# Tuning a helical minibinder against ABHD10

The surface that this binder covered was built from loops and short stretches of helix, with a patch of leucine, isoleucine, valine and phenylalanine side chains lying among aspartates and glutamates. It belonged to a bacterial protein, or possibly one domain of it, annotated as mitochondrial palmitoyl-protein thioesterase ABHD10.

Target sequence: MENTLVFIHGLESTSQGTKAQYFKKNFPQMIIEDYTDDFKTRMRKLEGILDGKDHLILVGSSFGGLMAAQFALDHEKRVTKLILIAPALTIEGFESAVKQKLQIPVILYHGMKDDVVDPYAVKKIAEKAFNHLEHHLVDDNHPLNNVFPHLPWSKLLCSE

Starting binder, 63 residues: MVDYDAFPNGFTRREAFSQYARLAMRGEVTARQQEQLRALIQEAHRADRKVTVAEFQRIMESQ

Modelled complex:
């Protein structure tokens, strides 16, 4: 399969964080870069990194989930699947930026004990934004420390 | 900009993250300030305490 795999870290992490290191080890072909500065600067970097690429499978965590969702809204035909981990969709501007529901598959995992990003507020927004949403509310915290390494990543990161 | 008067007793983890994320969304924070805010929020969480207004404001007033 010729999908291009991408992981986008959040505000409290870097390309050296726990999730990024998991992906570097288990999926060495995955595009993992550092994002700093404001949202606009981060999005411009992401756009540049992915310029000319398609068949994208985007994985975004927290603020990186917001970035991944926005990229998919802007470039839907280039994105095969969107995988969101505790995505910060509650940040002002995202919901109003949704002009039409995304039609690509979206798989969302969120900890019910998340004390950083409200899982129920995110669920409400996600249901308005994503036409093909598979939503998983799990018994975990914001980073999904317990669940994340046990998710079926080989299956999730495949378009079939 | 942060409305510090809305947080007279400091910021919980959710509140501090939300302010940080809003600042990043609006382009109202530098890369250095983001690193400092990230470290502050993580340290306050480990210490089971709120982030104070003085701490948050000090970072936003620095370069």
């Amino acid at each position: 399969m010729e999908n291009t795999l991408v992981f986008i870290h959040g505000l409290e992490s870097t390309s050296q964080g726990t999730k990024a290191q998991y992906f570097k080890k288990n999926f060495p072909q995955m595009i993992i870069e550092d994002y700093t500065d404001d949202f606009k600067t981060r999005m411009r970097k992401l756009e540049g990194i992915l310029d000319g690429k398609d068949h994208l499978i985007l994985v975004g965590s927290s603020f990186g989930g917001l970035m991944a969702a926005q990229f998919a809204l802007d470039h839907e035909k280039r994105v095969t699947k969107l995988i969101l981990i505790a995505p910060a969709l509650t940040i002002e501007g995202f919901e109003s930026a949704v002009k039409q529901k995304l039609q690509i598959p979206v798989i969302l995992y969120h900890g019910m004990k998340d004390d950083v990003v409200d899982p129920y507020a995110v669920k409400k927004i996600a249901e308005k934004a994503f036409n093909h949403l598979e939503h998983h509310l799990v018994d975990d915290n914001h980073p999904l420390n317990n669940v994340f390494p046990h998710l079926p990543w080989s299956k999730l990161l495949c378009s079939e | 900009m942060v409305d510090y008067d809305a947080f007279p007793n400091g910021f919980t983890r959710r509140e501090a993250f939300s302010q940080y994320a809003r600042l990043a969304m609006r382009g109202e924070v530098t890369a250095r300030q983001q690193e400092q805010l990230r470290a502050l929020i993580q340290e306050a969480h480990r210490a089971d305490r709120k982030v104070t207004v003085a701490e948050f404001q000090r970072i936003m007033e620095s370069q």

The binder's first helix supplied most of the starting interface. Its Arg13 and Arg14 met the target loop running from Asp114 to Asp118, while its Phe17, Tyr20, Ala21 and Met25 lay against hydrophobic side chains. Further along, binder Arg22 and Arg26 formed salt bridges with target Glu92. The second helix reached target Glu12, Asp37 and Arg42.

All structures here were predicted, and every binding outcome was computed from them rather than measured. Each trial made a change to the best design so far, called the reference, which at first was the starting binder.

## Trial 1: R38W

Carrying R38W, the binder was predicted to bind less well than the reference. Arg38, on the binder's second helix, had rested against target Glu12. The tryptophan variant could not be placed reliably on the target, so its contacts offered no explanation. A flexible, positive side chain may have suited that acidic neighbour better than a rigid ring system did. Arg38 stayed.

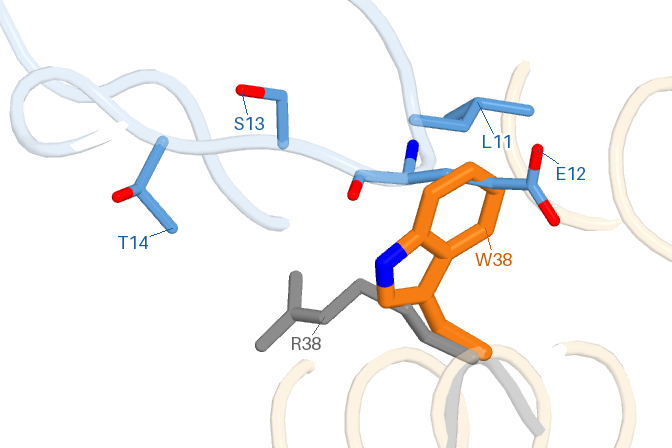
R38W laid onto the earlier design's pose, with the old side chain in gray, the new one in orange, and target Leu11, Glu12, Ser13 and Thr14 in blue. Throughout, dashed lines are the polar contacts of just the one model drawn; the text counts only contacts that most of the models share.

## Trial 2: R22Q

The binder with R22Q outperformed the reference in predicted binding. On the first helix, Arg22 had formed a salt bridge with target Glu92, and glutamine stayed in contact with that residue without the charge pairing. Binder Arg26 was already paired with the same glutamate, so a second long, positive side chain one turn away may have been more burden than help. R22Q was carried forward.

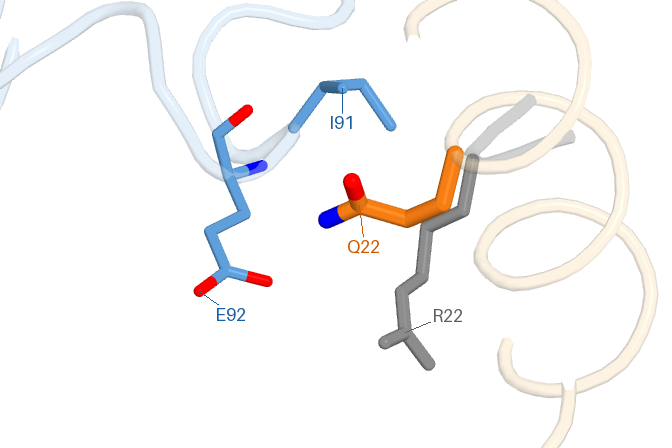
R22Q beside target Ile91 and Glu92.

## Trial 3: A24V

The modelled interaction of the A24V variant gained a great deal of strength over the reference. Ala24, on the binder's first helix, had engaged the target through a hydrogen bond between its own backbone and that of target Phe39. Valine preserved this bond and also nestled against target Leu11, Asp38 and Phe63.

Valine branches into two methyl groups just beyond the point where alanine ends. These probably filled a vacant, largely hydrophobic space without pushing the backbones apart. A24V joined R22Q in the reference.

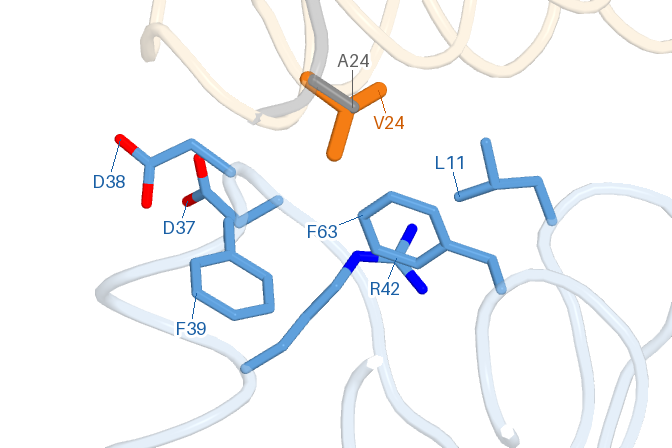
A24V among target Leu11, Asp37, Asp38, Phe39, Arg42 and Phe63.

## Trial 4: A21I

With A21I, the binder's computed binding was severely impaired relative to the reference. Ala21, on the first helix, had sat against target Phe63 and Ile91, and isoleucine met the same partners. The differences appeared elsewhere: binder Phe17 came away from target Leu11 and Ala88, while binder Arg14 lost touch with target Val116 and gained a salt bridge to target Asp118.

These shifts suggested that alanine already filled the available room and that the larger residue unseated the helix. Ala21 was retained.

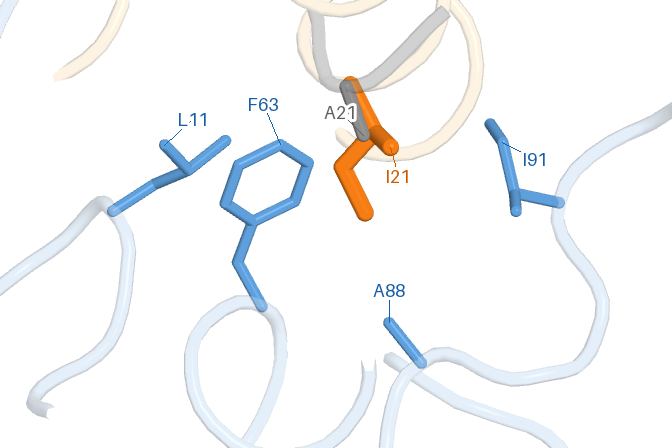
A21I with target Leu11, Phe63, Ala88 and Ile91.

## Trial 5: Q22Y

The binder bearing Q22Y underperformed the reference in predicted binding. In the current reference, Gln22 on the first helix touched both Ile91 and Glu92 of the target, whereas tyrosine touched only Glu92. Taken with the earlier arginine, this suggested that the site preferred a moderately sized, neutral side chain to a longer or bulkier one. Gln22 remained.

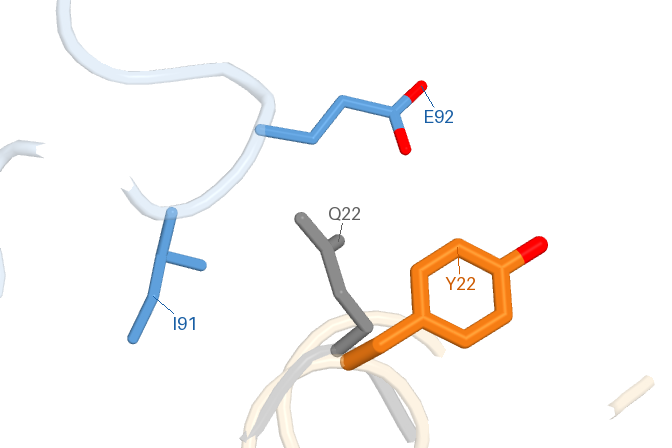
Q22Y next to target Ile91 and Glu92.

## Trial 6: R14I

The interaction made by the R14I variant was predicted to lose much of its strength against the reference. Arg14, early in the binder's first helix, had donated a hydrogen bond to the backbone of target Asp114 and lain along target Asp115, Val116 and Asp118. Its own backbone also bonded to that of Asp115.

Isoleucine held on to that main-chain bond and to target Asp115 and Val116, but reached neither Asp114 nor Asp118. A hydrocarbon side chain cannot hydrogen-bond to a loop's backbone, which was a likely source of the penalty. The change was dropped.

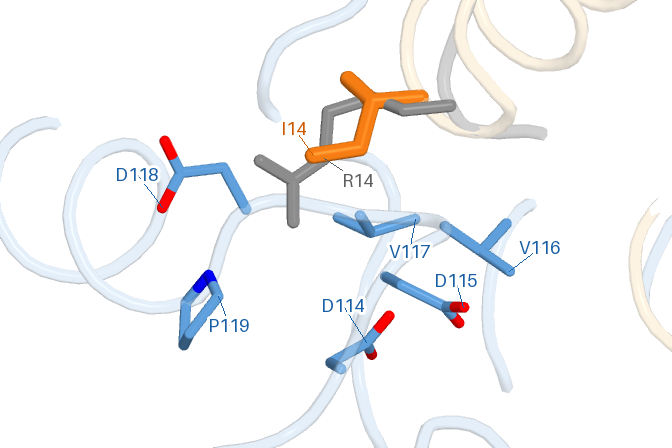
R14I against the target stretch from Asp114 to Pro119.

## Trial 7: F17W

Carrying F17W, the binder was impaired in modelled binding compared with the reference. Phe17, on the first helix, had fitted among target Leu11, Ala88, Val116 and Val117. Tryptophan kept Leu11 and Val116 but gave up Ala88 and Val117, instead contacting and hydrogen-bonding to target Glu12. Nearby, the backbone of target Leu11 lost its hydrogen bond from binder Tyr20 and gained one from binder Arg38.

The larger ring apparently fitted the hydrophobic pocket less well, and new polar contacts did not make up for it. Phe17 stayed.

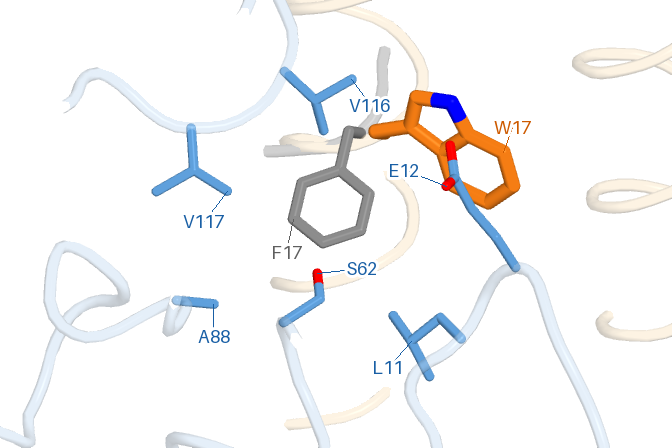
F17W among target Leu11, Glu12, Ser62, Ala88, Val116 and Val117.

## Trial 8: S18T

The binder with S18T surpassed the reference in computed binding. Ser18, on the first helix, had only grazed target Ile91, and threonine did the same, so the contacts did not explain the gain. Threonine keeps serine's hydroxyl and adds a methyl group, which might have been welcome near a hydrophobic neighbour. S18T was carried forward, making the reference S18T+R22Q+A24V.

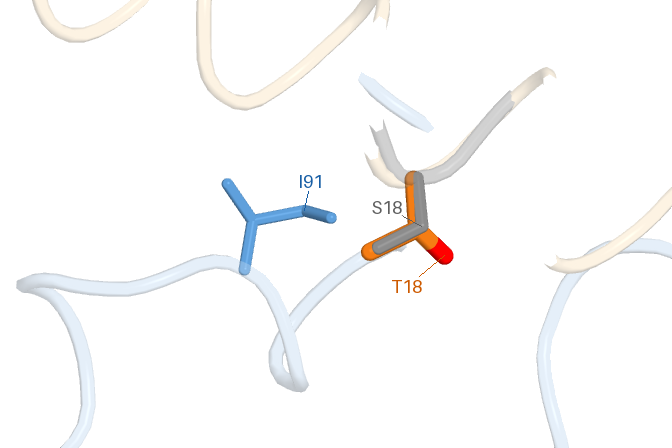
S18T near target Ile91.

## Trial 9: R14Y

The predicted interaction of the R14Y variant weakened sharply against the reference. Tyrosine at this first-helix position preserved the main-chain bond to target Asp115 and leaned on target Val116 and Val117. It lost arginine's hydrogen bond to the backbone of target Asp114, along with the close fit against Asp115 and Asp118.

As with isoleucine, hydrophobic contact seemed a poor substitute for a side-chain hydrogen bond to the loop. Tyrosine has a hydroxyl, but its rigid ring probably held that group out of position. Arg14 was kept.

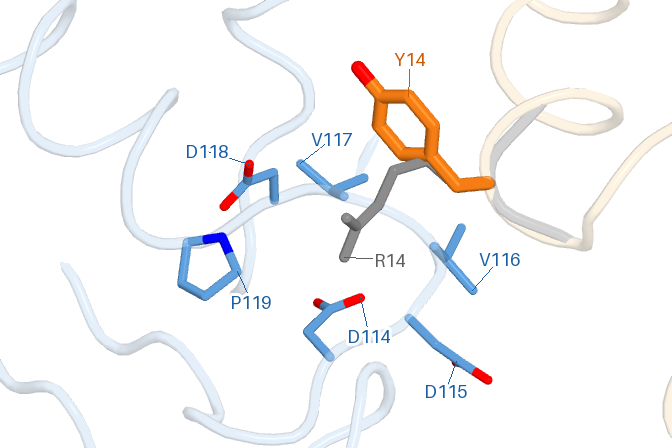
R14Y alongside target residues Asp114 to Pro119.

## Trial 10: Q57R

With Q57R, the binder was essentially unchanged in predicted binding relative to the reference. Position 57 lay on the binder's third helix, where neither glutamine nor arginine made lasting contact with the target. An extra positive charge away from the interface seemed to offer little, even against an acidic site. The change was not adopted.

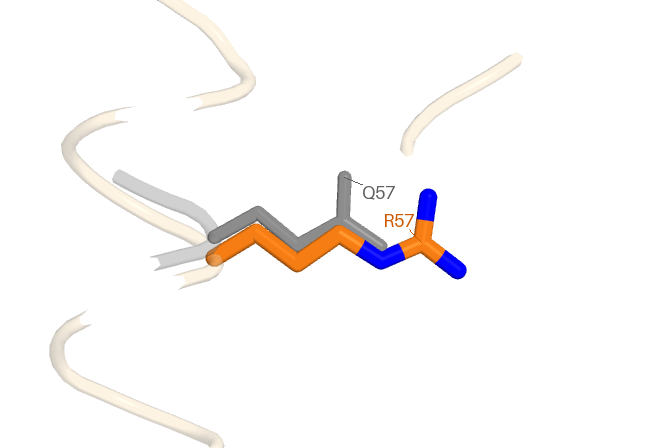
Q57R on the binder, with no target residue close enough to be drawn.

## Trial 11: I41M

The binder carrying I41M roughly matched the reference in modelled binding. Ile41, on the second helix, had merely brushed target Glu12, and the longer, more flexible methionine engaged it no further. The exchange of hydrophobic side chains at this margin appeared to matter little, and Ile41 remained.

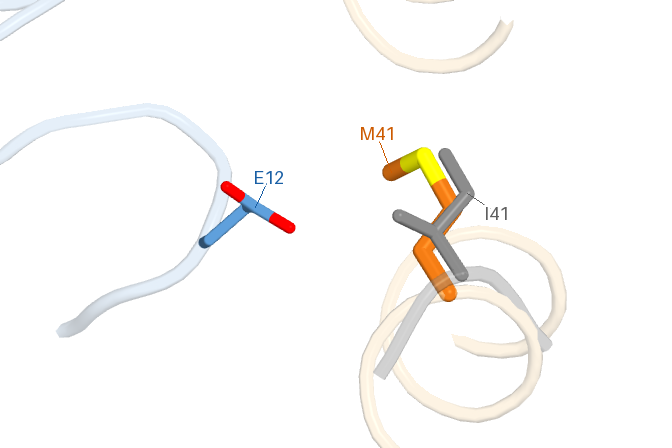
I41M near target Glu12.

## Trial 12: R14N

The interaction made by the R14N variant kept about the same computed strength as the reference. On the binder's first helix, asparagine retained the main-chain bond to target Asp115 and the contact with target Val116. It did not reach target Asp114 or Asp118, but formed a hydrogen bond to the backbone of Val116 instead.

This helped to interpret the isoleucine and tyrosine results. Arginine's charge and length appeared dispensable, provided the side chain still hydrogen-bonded to the loop's backbone. With no clear gain, the reference kept Arg14.

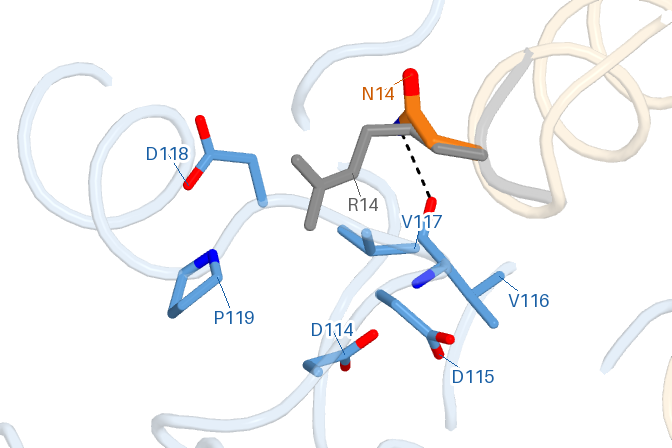
R14N beside the target segment from Asp114 to Pro119.

## Trial 13: Q34Y

Bearing Q34Y, the binder was expected to bind more weakly than the reference. Gln34, on the second helix, had rested on target Asp37 and hydrogen-bonded both to its backbone and to target Arg42. Tyrosine still bonded to Arg42 and lay against it and target Thr36, but left Asp37. Binder Met25 also lost contact with target Phe63.

Glutamine's amide can donate and accept hydrogen bonds through separate atoms, which probably let it bridge this polar spot better than a bulky phenol could. Gln34 stayed.

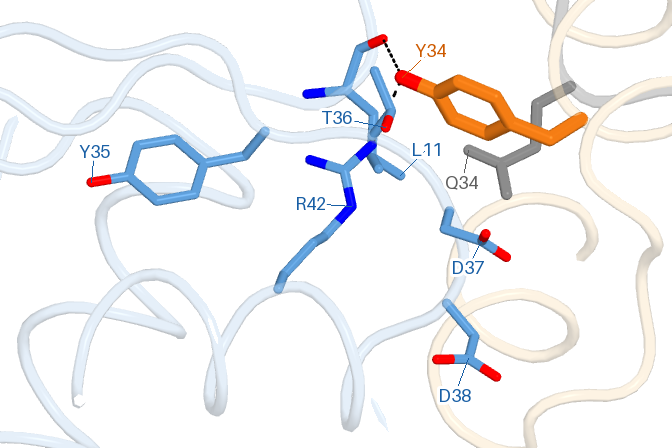
Q34Y with target Leu11, Tyr35, Thr36, Asp37, Asp38 and Arg42.

## Trial 14: F17L

The binder with F17L fell far short of the reference in predicted binding. Leucine at this first-helix position touched target Glu12 and Val116, losing phenylalanine's contacts with target Leu11, Ala88 and Val117. The effects spread along the helix. Binder Arg13 switched its salt bridge from target Asp115 to Glu12, binder Arg14 lost its main-chain bond to Asp115, and binder Gln22 parted from target Glu92.

Since both a smaller and a larger hydrophobic residue had fared worse, phenylalanine's size and flat shape seemed to matter for seating the helix. Phe17 was retained.

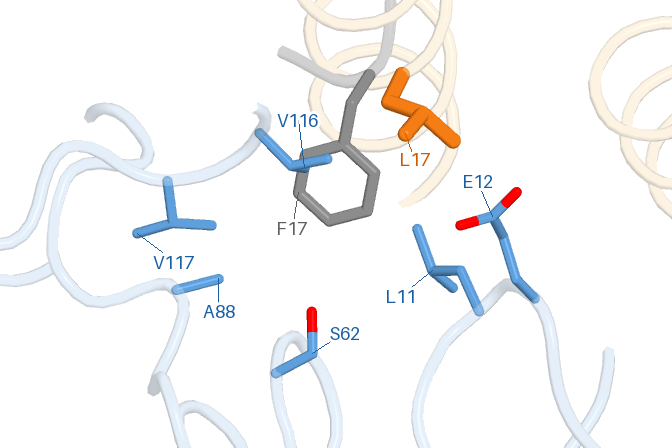
F17L surrounded by target Leu11, Glu12, Ser62, Ala88, Val116 and Val117.

## Trial 15: M25I

The modelled interaction of the M25I variant held roughly the strength of the reference. Like Met25 on the binder's first helix, isoleucine lay against target Phe39, Phe63 and Ile91. Neighbouring binder Val24 additionally settled against Phe39, without evident benefit. This part of the hydrophobic patch seemed to accept either shape, and Met25 remained.

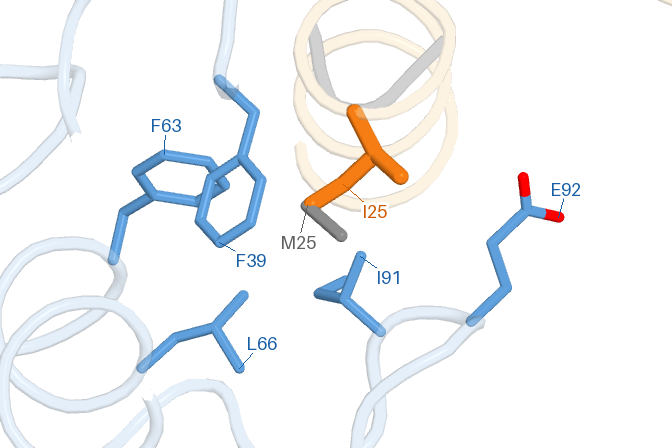
M25I with target Phe39, Phe63, Leu66, Ile91 and Glu92.

## Trial 16: Y20M

Carrying Y20M, the binder was little changed from the reference in computed binding. Tyr20, on the first helix, had covered target Leu11 and hydrogen-bonded to its backbone. Methionine kept the contact without the bond, and binder Phe17 gained a contact with target Glu12. Hydrophobic cover may therefore have mattered more here than the hydroxyl, although the new contact could have compensated. Tyr20 was kept.

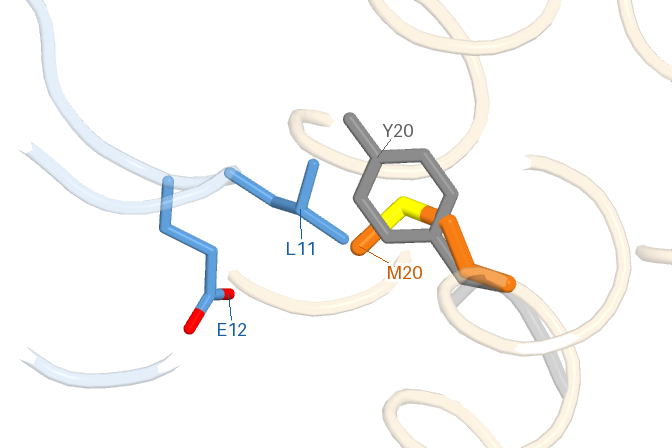
Y20M beside target Leu11 and Glu12.

## The final design

The best design was S18T+R22Q+A24V. It was predicted to bind far better than the starting binder, and its interface was modelled with confidence. All three changes lay on the first helix, with A24V giving the largest step.

Final sequence: MVDYDAFPNGFTRREAFTQYAQLVMRGEVTARQQEQLRALIQEAHRADRKVTVAEFQRIMESQ

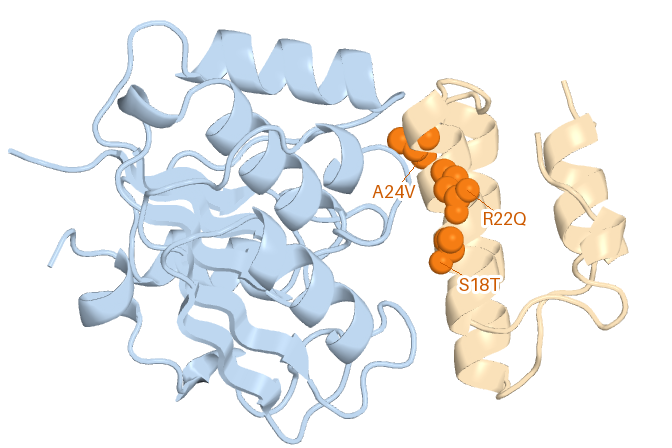
The whole final complex, with the target in pale blue, the binder in pale orange, and the side chains changed by S18T+R22Q+A24V as orange spheres.

## What this target wants from a binder

The predictions favored a first helix whose hydrophobic side chains were closely sized to the target. That meant phenylalanine at binder position 17 among target Leu11, Ala88, Val116 and Val117, a small alanine at 21 against target Phe63 and Ile91, and valine at 24 against target Leu11 and Phe63. There was more freedom at binder position 20, which took tyrosine or methionine, and at 25, which took methionine or isoleucine.

Around this core, the predictions favored well-placed polar groups: arginine or asparagine at binder position 14 to bond with the target loop's backbone, glutamine at 22 beside target Glu92, and glutamine at 34 bridging target Asp37 and Arg42. Threonine was preferred to serine at 18, and arginine to tryptophan at 38, for less certain reasons. Binder Arg13, Arg26 and Gln42 also made polar contacts, but were never varied.

The changes to avoid, by these predictions, were extra bulk at 21, a larger or smaller residue at 17, a side chain at 14 that failed to hydrogen-bond to the loop, and large aromatic rings at 22, 34 or 38.